# Swapping side chains on a nanobody against an HPt domain

Our target is an HPt domain-containing protein from Flavobacteriaceae.

Target sequence: MEVPNTNYIKQLAGDDIAFEQQFITILKDEFPAEYKEYFEHVENDSYKETALIVHKIKHKFNILGLEESYHLAQAYEADLLLKKTVKAPEFKAVLDMVGDYIEKM

Starting nanobody, numbered sequentially like the target: QVKLQESGGGLVQPGESLTLSCAVSVRLDDLALMGWYRQAPGKQREMVASILDEDSTVYLDSVKGRFTVSRDNTKNTVKLQMNSLKPEDTAIYYCNALKSVGGGPRLYWGQGTQVTVSS

This is the structural model for those sequences.
Amino acid sequence: MEVPNTNYIKQLAGDDIAFEQQFITILKDEFPAEYKEYFEHVENDSYKETALIVHKIKHKFNILGLEESYHLAQAYEADLLLKKTVKAPEFKAVLDMVGDYIEKM
Amino acid sequence: QVKLQESGGGLVQPGESLTLSCAVSVRLDDLALMGWYRQAPGKQREMVASILDEDSTVYLDSVKGRFTVSRDNTKNTVKLQMNSLKPEDTAIYYCNALKSVGGGPRLYWGQGTQVTVSS
């Protein structure tokens, strides 16, 4: 079971705590708005717009060390361009987990 | 495999500008993060700037306001605009990228380009 972590953020920042905090601040600022935008597009059946926001979100999964979730999001993005939504429940579960993690950071 | 090739380094006077470019062998949309590091003689490598997506950038405090990182998805390039250069900016500058591969995300590095600001 995949658990989010800051290992890559720490590797990028090295000993620079201020730099590390900039990454964390960006995640805390951006993720809640992206979460909200995702569900707005899902509710509106806006497949292309949903794929675009999934594209932005998946990179945050990668930075948080969520390799399997990144690949899920990548496949889901491709599915959405074909109007296929079978991966939506699994993607939502990851979003909720990541949202909880980022909030507590 | 992600291959990164830096260019645009050189010798300049204090206060001048340089633009570094990094050619990337994959689509930039497949990368979670790209950035620039530097290493001065006798010092540890340090992060200079990173770009997460088109609008999300982070900078080393000492270069903030002077350096700008950007990406051009059509040319598969990442750029670092360096303004108001100072002797302390002298270093080898490296491009890097983070991509998911089997076994977890992986950092890839270029060979570096020398920037020298005369003292």
């Amino acid at each position: 079971m995949e658990v989010p972590n800051t290992n890559y953020i720490k590797q990028l920042a090295g000993d620079d705590i201020a730099f590390e905090q900039q990454f964390i601040t960006i995640l805390k600022d951006e993720f809640p708005a992206e979460y909200k935008e995702y569900f707005e597009h899902v509710e509106n059946d806006s497949y292309k717009e949903t794929a675009l926001i999934v594209h932005k979100i998946k990179h945050k999964f990668n930075i948080l060390g969520l390799e399997e979730s990144y690949h899920l999001a990548q496949a889901y993005e491709a599915d959405l361009l074909l109007k296929k939504t079978v991966k939506a429940p699994e993607f939502k579960a990851v979003l909720d987990m990541v949202g909880d993690y980022i909030e507590k950071m | 495999q992600v291959k990164l090739q830096e260019s645009g380094g050189g010798l300049v006077q204090p206060g001048e500008s340089l633009t570094l470019s990094c050619a990337v062998s994959v689509r930039l949309d497949d990368l979670a993060l790209m950035g620039w590091y530097r290493q001065a003689p006798g010092k540890q490598r340090e992060m200079v700037a990173s770009i997460l997506d088109e609008d999300s950038t982070v900078y080393l405090d000492s270069v903030k306001g002077r350096f700008t990182v950007s990406r051009d998805n059509t040319k598969n390039t990442v750029k670092l605009q360096m303004n108001s250069l100072k002797p302390e900016d002298t270093a080898i500058y490296y491009c890097n990228a983070l991509k998911s591969v089997g076994g977890g995300p992986r950092l890839y590095w270029g060979q570096g380009t020398q920037v020298t600001v005369s003292s």

Nothing here is measured: every structure and binding effect is a computational prediction.

## L33I

We begin in the binder's CDR1, where L33 rests against the target's L12 and F23. For the L33I variant, the interface is predicted to bind about as well as before.

Isoleucine keeps those contacts and reaches target I63, but binder L52 and L98 let go of that same residue. The changes may simply cancel, and the parent sequence stays.

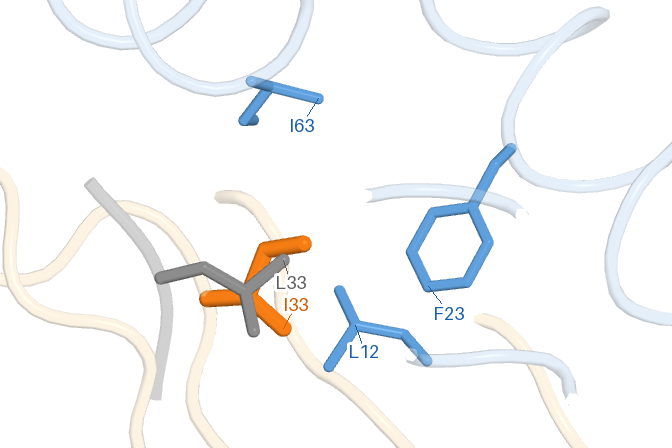
L33I beside target L12, F23 and I63, with the old side chain in gray, the new one in orange and target residues in blue. Dashes in these pictures mark polar contacts in a single prediction; the description keeps to bonds found in a majority of the models.

## L107Y

Over in CDR3, binder L107 also leans on target L12. Once we consider L107Y, binding is expected to fall sharply relative to the parent sequence.

The variant cannot be placed reliably on the target, so we have no new contacts to read. Perhaps the ring is too bulky here. We keep leucine.

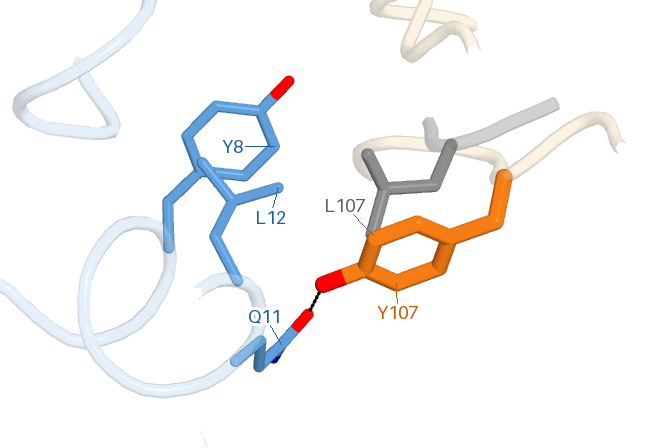
L107Y with target Y8, Q11 and L12.

## D53H

In CDR2, binder D53 holds a negative charge near the target's acidic E30 and E34. The predicted outcome of D53H is a more stable complex.

Histidine settles against target H59. Binder E54 gains a salt bridge to target K56, and binder D29 a hydrogen bond to target H55, although a few contacts elsewhere go. Relief of charge repulsion is the likely reason. This variant becomes the parent sequence.

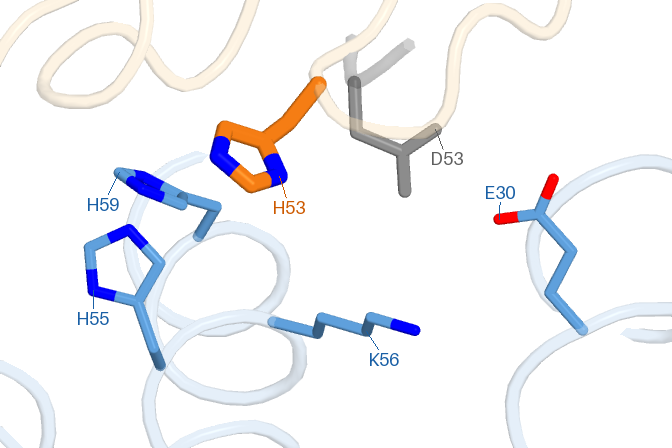
D53H with target E30, H55, K56 and H59.

## D29N, A32H and P105L

In CDR1, binder D29 hydrogen-bonds to target H55 and H59, and binder A32 lies against H59. In CDR3, P105 touches target Y8, N62 and E67, with a backbone hydrogen bond to Y8. With D29N, A32H and P105L together, the interface is predicted to bind far worse.

No dependable arrangement emerges. Histidine may crowd alanine's space, or the loop may miss proline's rigidity, but we cannot separate the swaps. We carry none forward.

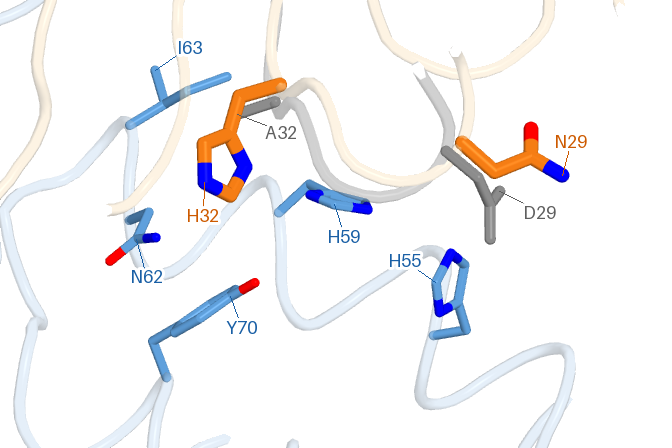
A32H and D29N with target H55, H59, N62, I63 and Y70.

## L33I, E54S and L107I

In the parent sequence, binder L33 now touches target L12 and I63, binder E54 pairs with target K56, and binder L107 meets target Y8 and Q11. With L33I, E54S and L107I, binding is expected to rise substantially.

I33 spans target L12, F23 and I63, while I107 lies against Q11 and L12. S54 gives up the salt bridge and hydrogen-bonds to target E30, and binder H53 picks up the contact with K56. Snugger hydrophobic packing and less negative charge near the target's acids could both contribute. L33I alone made little difference earlier, and no swap can take the credit here. All three enter the parent sequence.

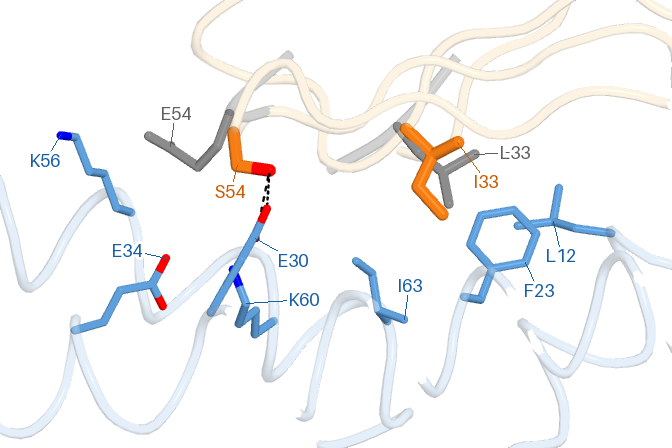
L33I and E54S with target L12, F23, E30, E34, K56, K60 and I63.

## D29L, N96R and G104N

Binder D29 holds target H55 through both side chain and backbone. In CDR3, N96 just grazes target L12, and G104 makes a backbone hydrogen bond to target E67. The modelled outcome of D29L, N96R and G104N is a strongly destabilized complex.

L29 keeps only its backbone bonds to target H55 and H59, and N104 loses the bond to E67. R96 presses on target L12, while the binder's framework Y37 stops packing there and I33 loses target F23. A long, charged side chain may disturb this hydrophobic patch, though the cause is not isolated. The parent sequence stands.

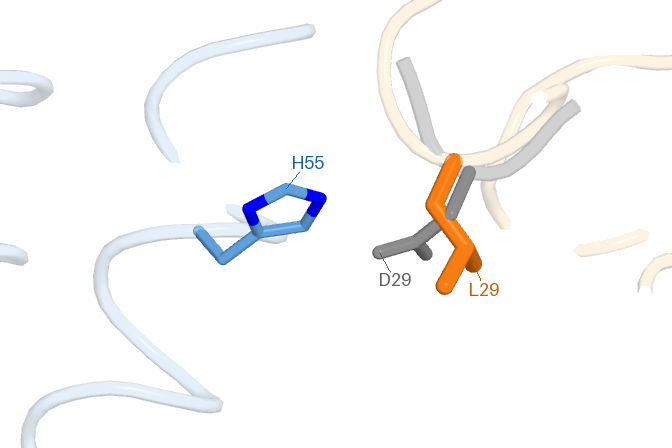
D29L with target H55.

## D29T, G104S and P105E

We return to binder D29 at target H55, G104 at target E67, and P105 against target Y8 and N62. For the variant with D29T, G104S and P105E, the interface is predicted to bind worse.

T29 retains the backbone bonds, but neither S104 nor E105 stays in contact with the target. Glycine and proline have unusual backbone preferences, so replacing both plausibly reshapes the loop. We leave these swaps behind.

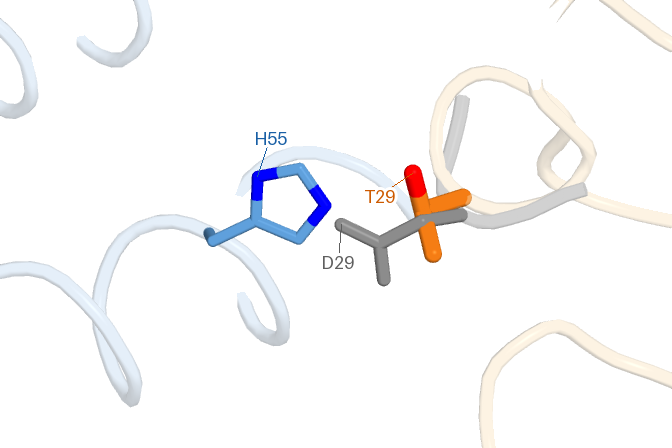
D29T with target H55.

## I33P

Binder I33 sits among target L12, F23 and I63. With I33P, binding is expected to drop far below that of the parent sequence.

Proline reaches only L12, and binder Y37 and I107 both lose their packing against that residue. A few contacts appear elsewhere. Proline's short ring and constrained backbone probably cannot support this cluster as leucine or isoleucine can. Isoleucine stays.

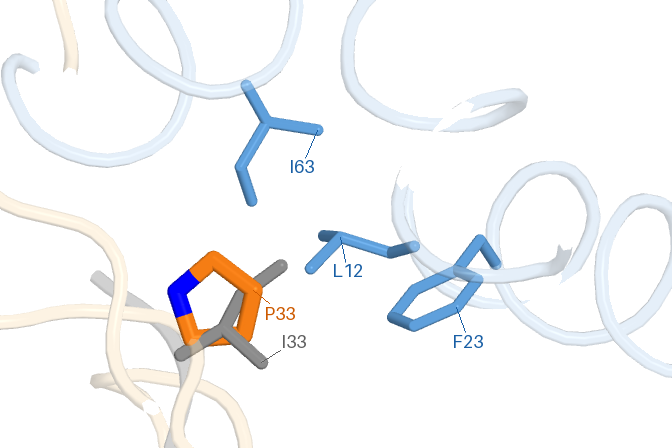
I33P with target L12, F23 and I63.

## D30E, A32E and S100I

Binder D30 only brushes target H55 and H59, A32 nestles against target H59 and N62, and S100 in CDR3 touches target Y70. The computed outcome of D30E, A32E and S100I is a much less stable complex.

E30 on the binder finds no lasting partner. E32 hydrogen-bonds to target H59 and N62, and I100 shifts to target Y8, N62 and I63. Yet binder D29 loses its backbone bonds to H55 and H59. The larger side chains may push CDR1 out of position despite their new contacts. We keep the parent sequence.

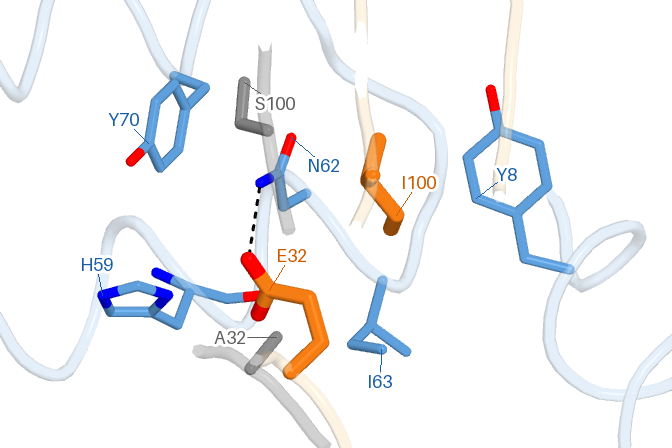
A32E and S100I with target Y8, H59, N62, I63 and Y70.

## L52F

Back in CDR2, binder L52 covers target F23 and I26. For the L52F variant, predicted binding is essentially unchanged.

The ring adds target I63, while binder I33 loses F23 and binder H53 loses K56. The extra bulk seems to redistribute the packing without improving it, so leucine remains.

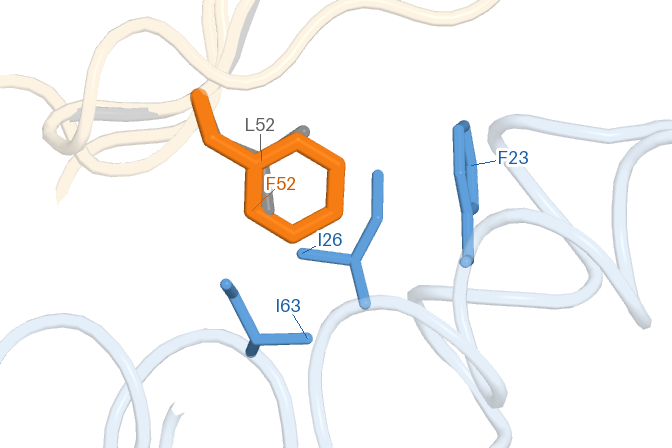
L52F with target F23, I26 and I63.

## G103D

Binder G103, in CDR3, makes only glancing contact with target E67. Once we make G103D, binding is expected to stay level with the parent sequence.

Aspartate brings a like charge near E67, and binder G102 gains a backbone hydrogen bond to target H71. That bond may offset the repulsion, or water may screen the charges. We do not adopt the swap.

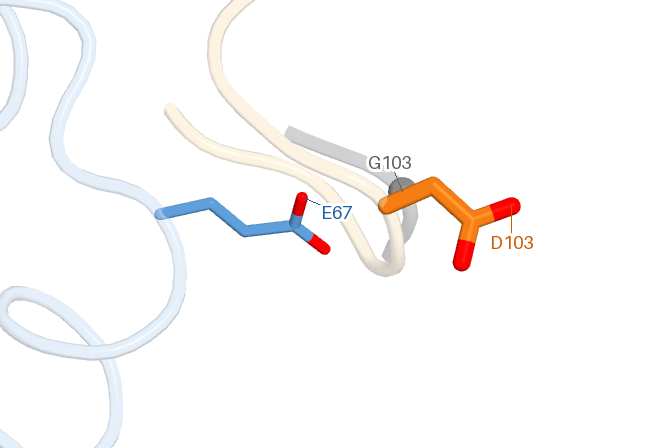
G103D with target E67.

## V58A

In CDR2, binder V58 rests on target F19, Q22 and F23. The predicted outcome of V58A is a complex of much the same stability.

Alanine still meets F19 and Q22. Both it and binder I33 lose F23, while binder L52 gains target I63. A smaller side chain apparently suffices, but without a gain we keep valine.

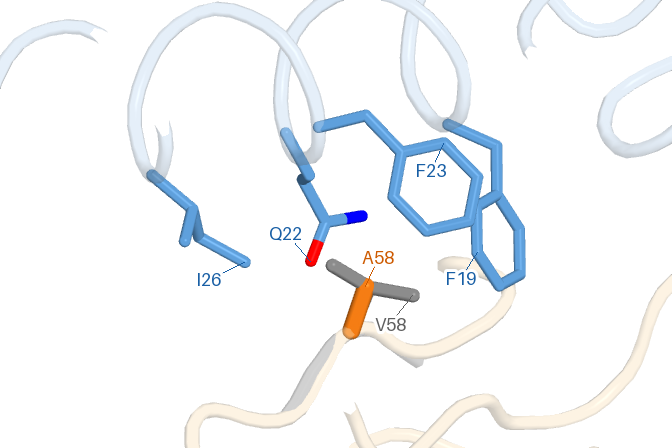
V58A with target F19, Q22, F23 and I26.

## S56G

Nearby, binder S56 touches target I26 and hydrogen-bonds to target E30. For the S56G variant, the interface is modelled to bind about equally well.

Glycine hardly reaches either residue, suggesting that the serine's contacts are dispensable, perhaps because binder S54 also bonds to E30. The parent sequence is unchanged.

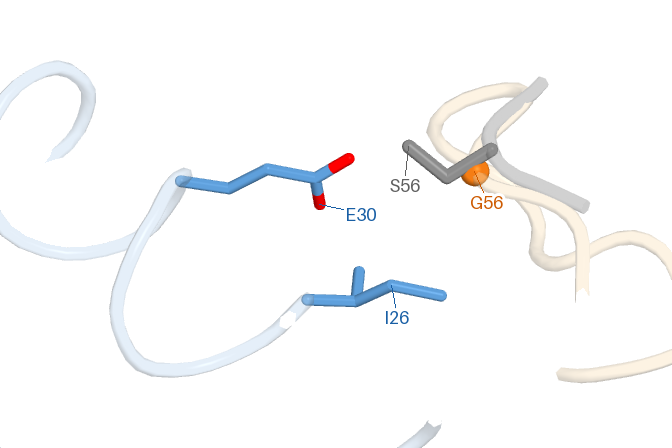
S56G with target I26 and E30.

## L31S, A32S and S100G

In CDR1, binder L31 skims target H59, and A32 lies against H59 and N62. Binder S100 meets target Y70. With L31S, A32S and S100G, binding is expected to hold roughly steady.

S31 remains peripheral, and G100 largely lets go of Y70. S32 hydrogen-bonds to target H59 and N62, as glutamate did, but this time binder D29 keeps its bonds. Small size may be what lets it fit. These swaps are not carried forward.

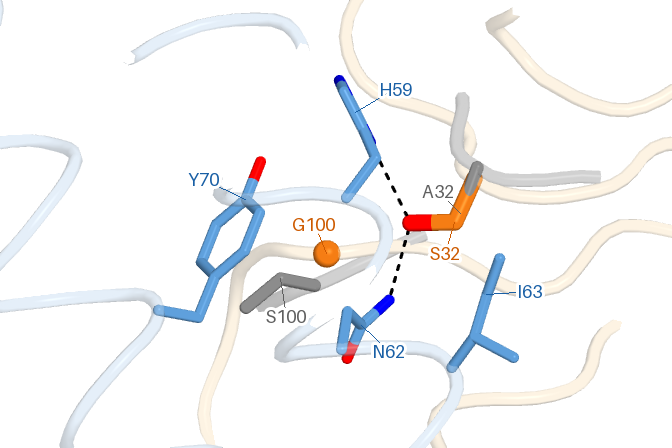
A32S and S100G with target H59, N62, I63 and Y70.

## S54D, S56L and G103S

Binder S54 and S56 both hydrogen-bond to target E30, while G103 sits at the fringe of target E67. Together, S54D, S56L and G103S are predicted to destabilize the complex severely.

D54 gains a salt bridge to target K60 but lies close to target E30 and E34. L56 touches I26 and E30 without being able to hydrogen-bond, and S103 stays marginal. Binder D29 and G104 also lose hydrogen bonds. My inference is that this acidic surface suffers from exchanging hydroxyl partners for a like charge and a greasy group, though we cannot apportion the effect. We retain the parent sequence.

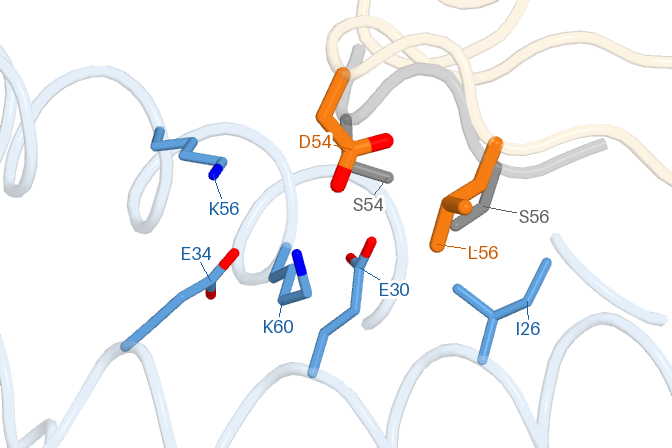
S54D and S56L with target I26, E30, E34, K56 and K60.

## D29G, Y59E and S100D

Binder D29 bonds to target H55 and H59, Y59 in CDR2 makes a backbone hydrogen bond to target Q22, and S100 touches target Y70. For the variant with D29G, Y59E and S100D, predicted binding is about the same.

G29 and E59 preserve the backbone bonds, and D100 keeps Y70 while hydrogen-bonding to target H71. Binder G104 loses its bond to target E67. So neither that bond nor the D29 side chain looks essential, although new contacts may compensate. The parent sequence stays.

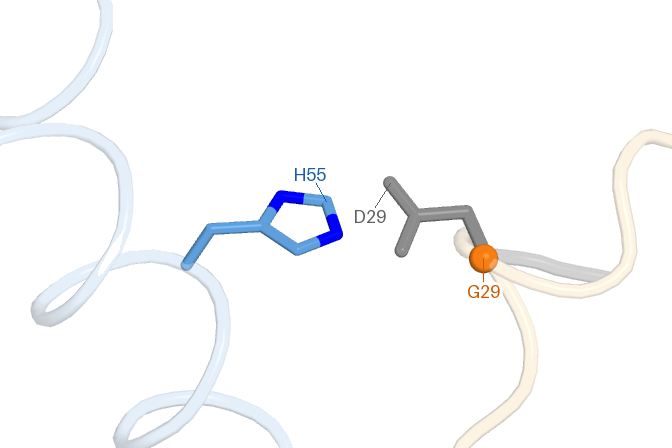
D29G with target H55.

## What this target wants from a binder

Our best design carries L33I, D53H, E54S and L107I. It has a confidently modelled interface and is predicted to bind far better than the starting nanobody.

Final sequence: QVKLQESGGGLVQPGESLTLSCAVSVRLDDLAIMGWYRQAPGKQREMVASILHSDSTVYLDSVKGRFTVSRDNTKNTVKLQMNSLKPEDTAIYYCNALKSVGGGPRIYWGQGTQVTVSS

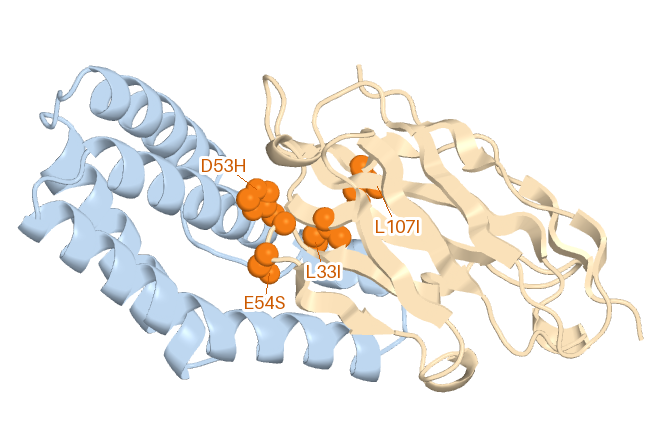
The final complex, with the target in pale blue, the binder in pale orange and side chains that differ from the start as orange spheres.

The predictions favor hydrophobic coverage of the target's Y8, L12, F19, F23, I26 and I63, supplied by binder I33, Y37, M47, L52, V58, L60, L98 and I107. They favor branched aliphatic side chains at 33 and 107, and argue against proline at 33 or tyrosine at 107. Binder positions 52 and 58 allow some change in size.

Facing target E30 and E34, they favor neutral, polar residues such as binder H53 and S54. Acids are best avoided there, even when a salt bridge is on offer.

With less certainty, because these swaps come in groups, they favor a small residue at binder position 32, no arginine at 96, and keeping G104 and P105. Finally, they favor leaving the backbone of binder residue 29 free to bond with target H55 and H59.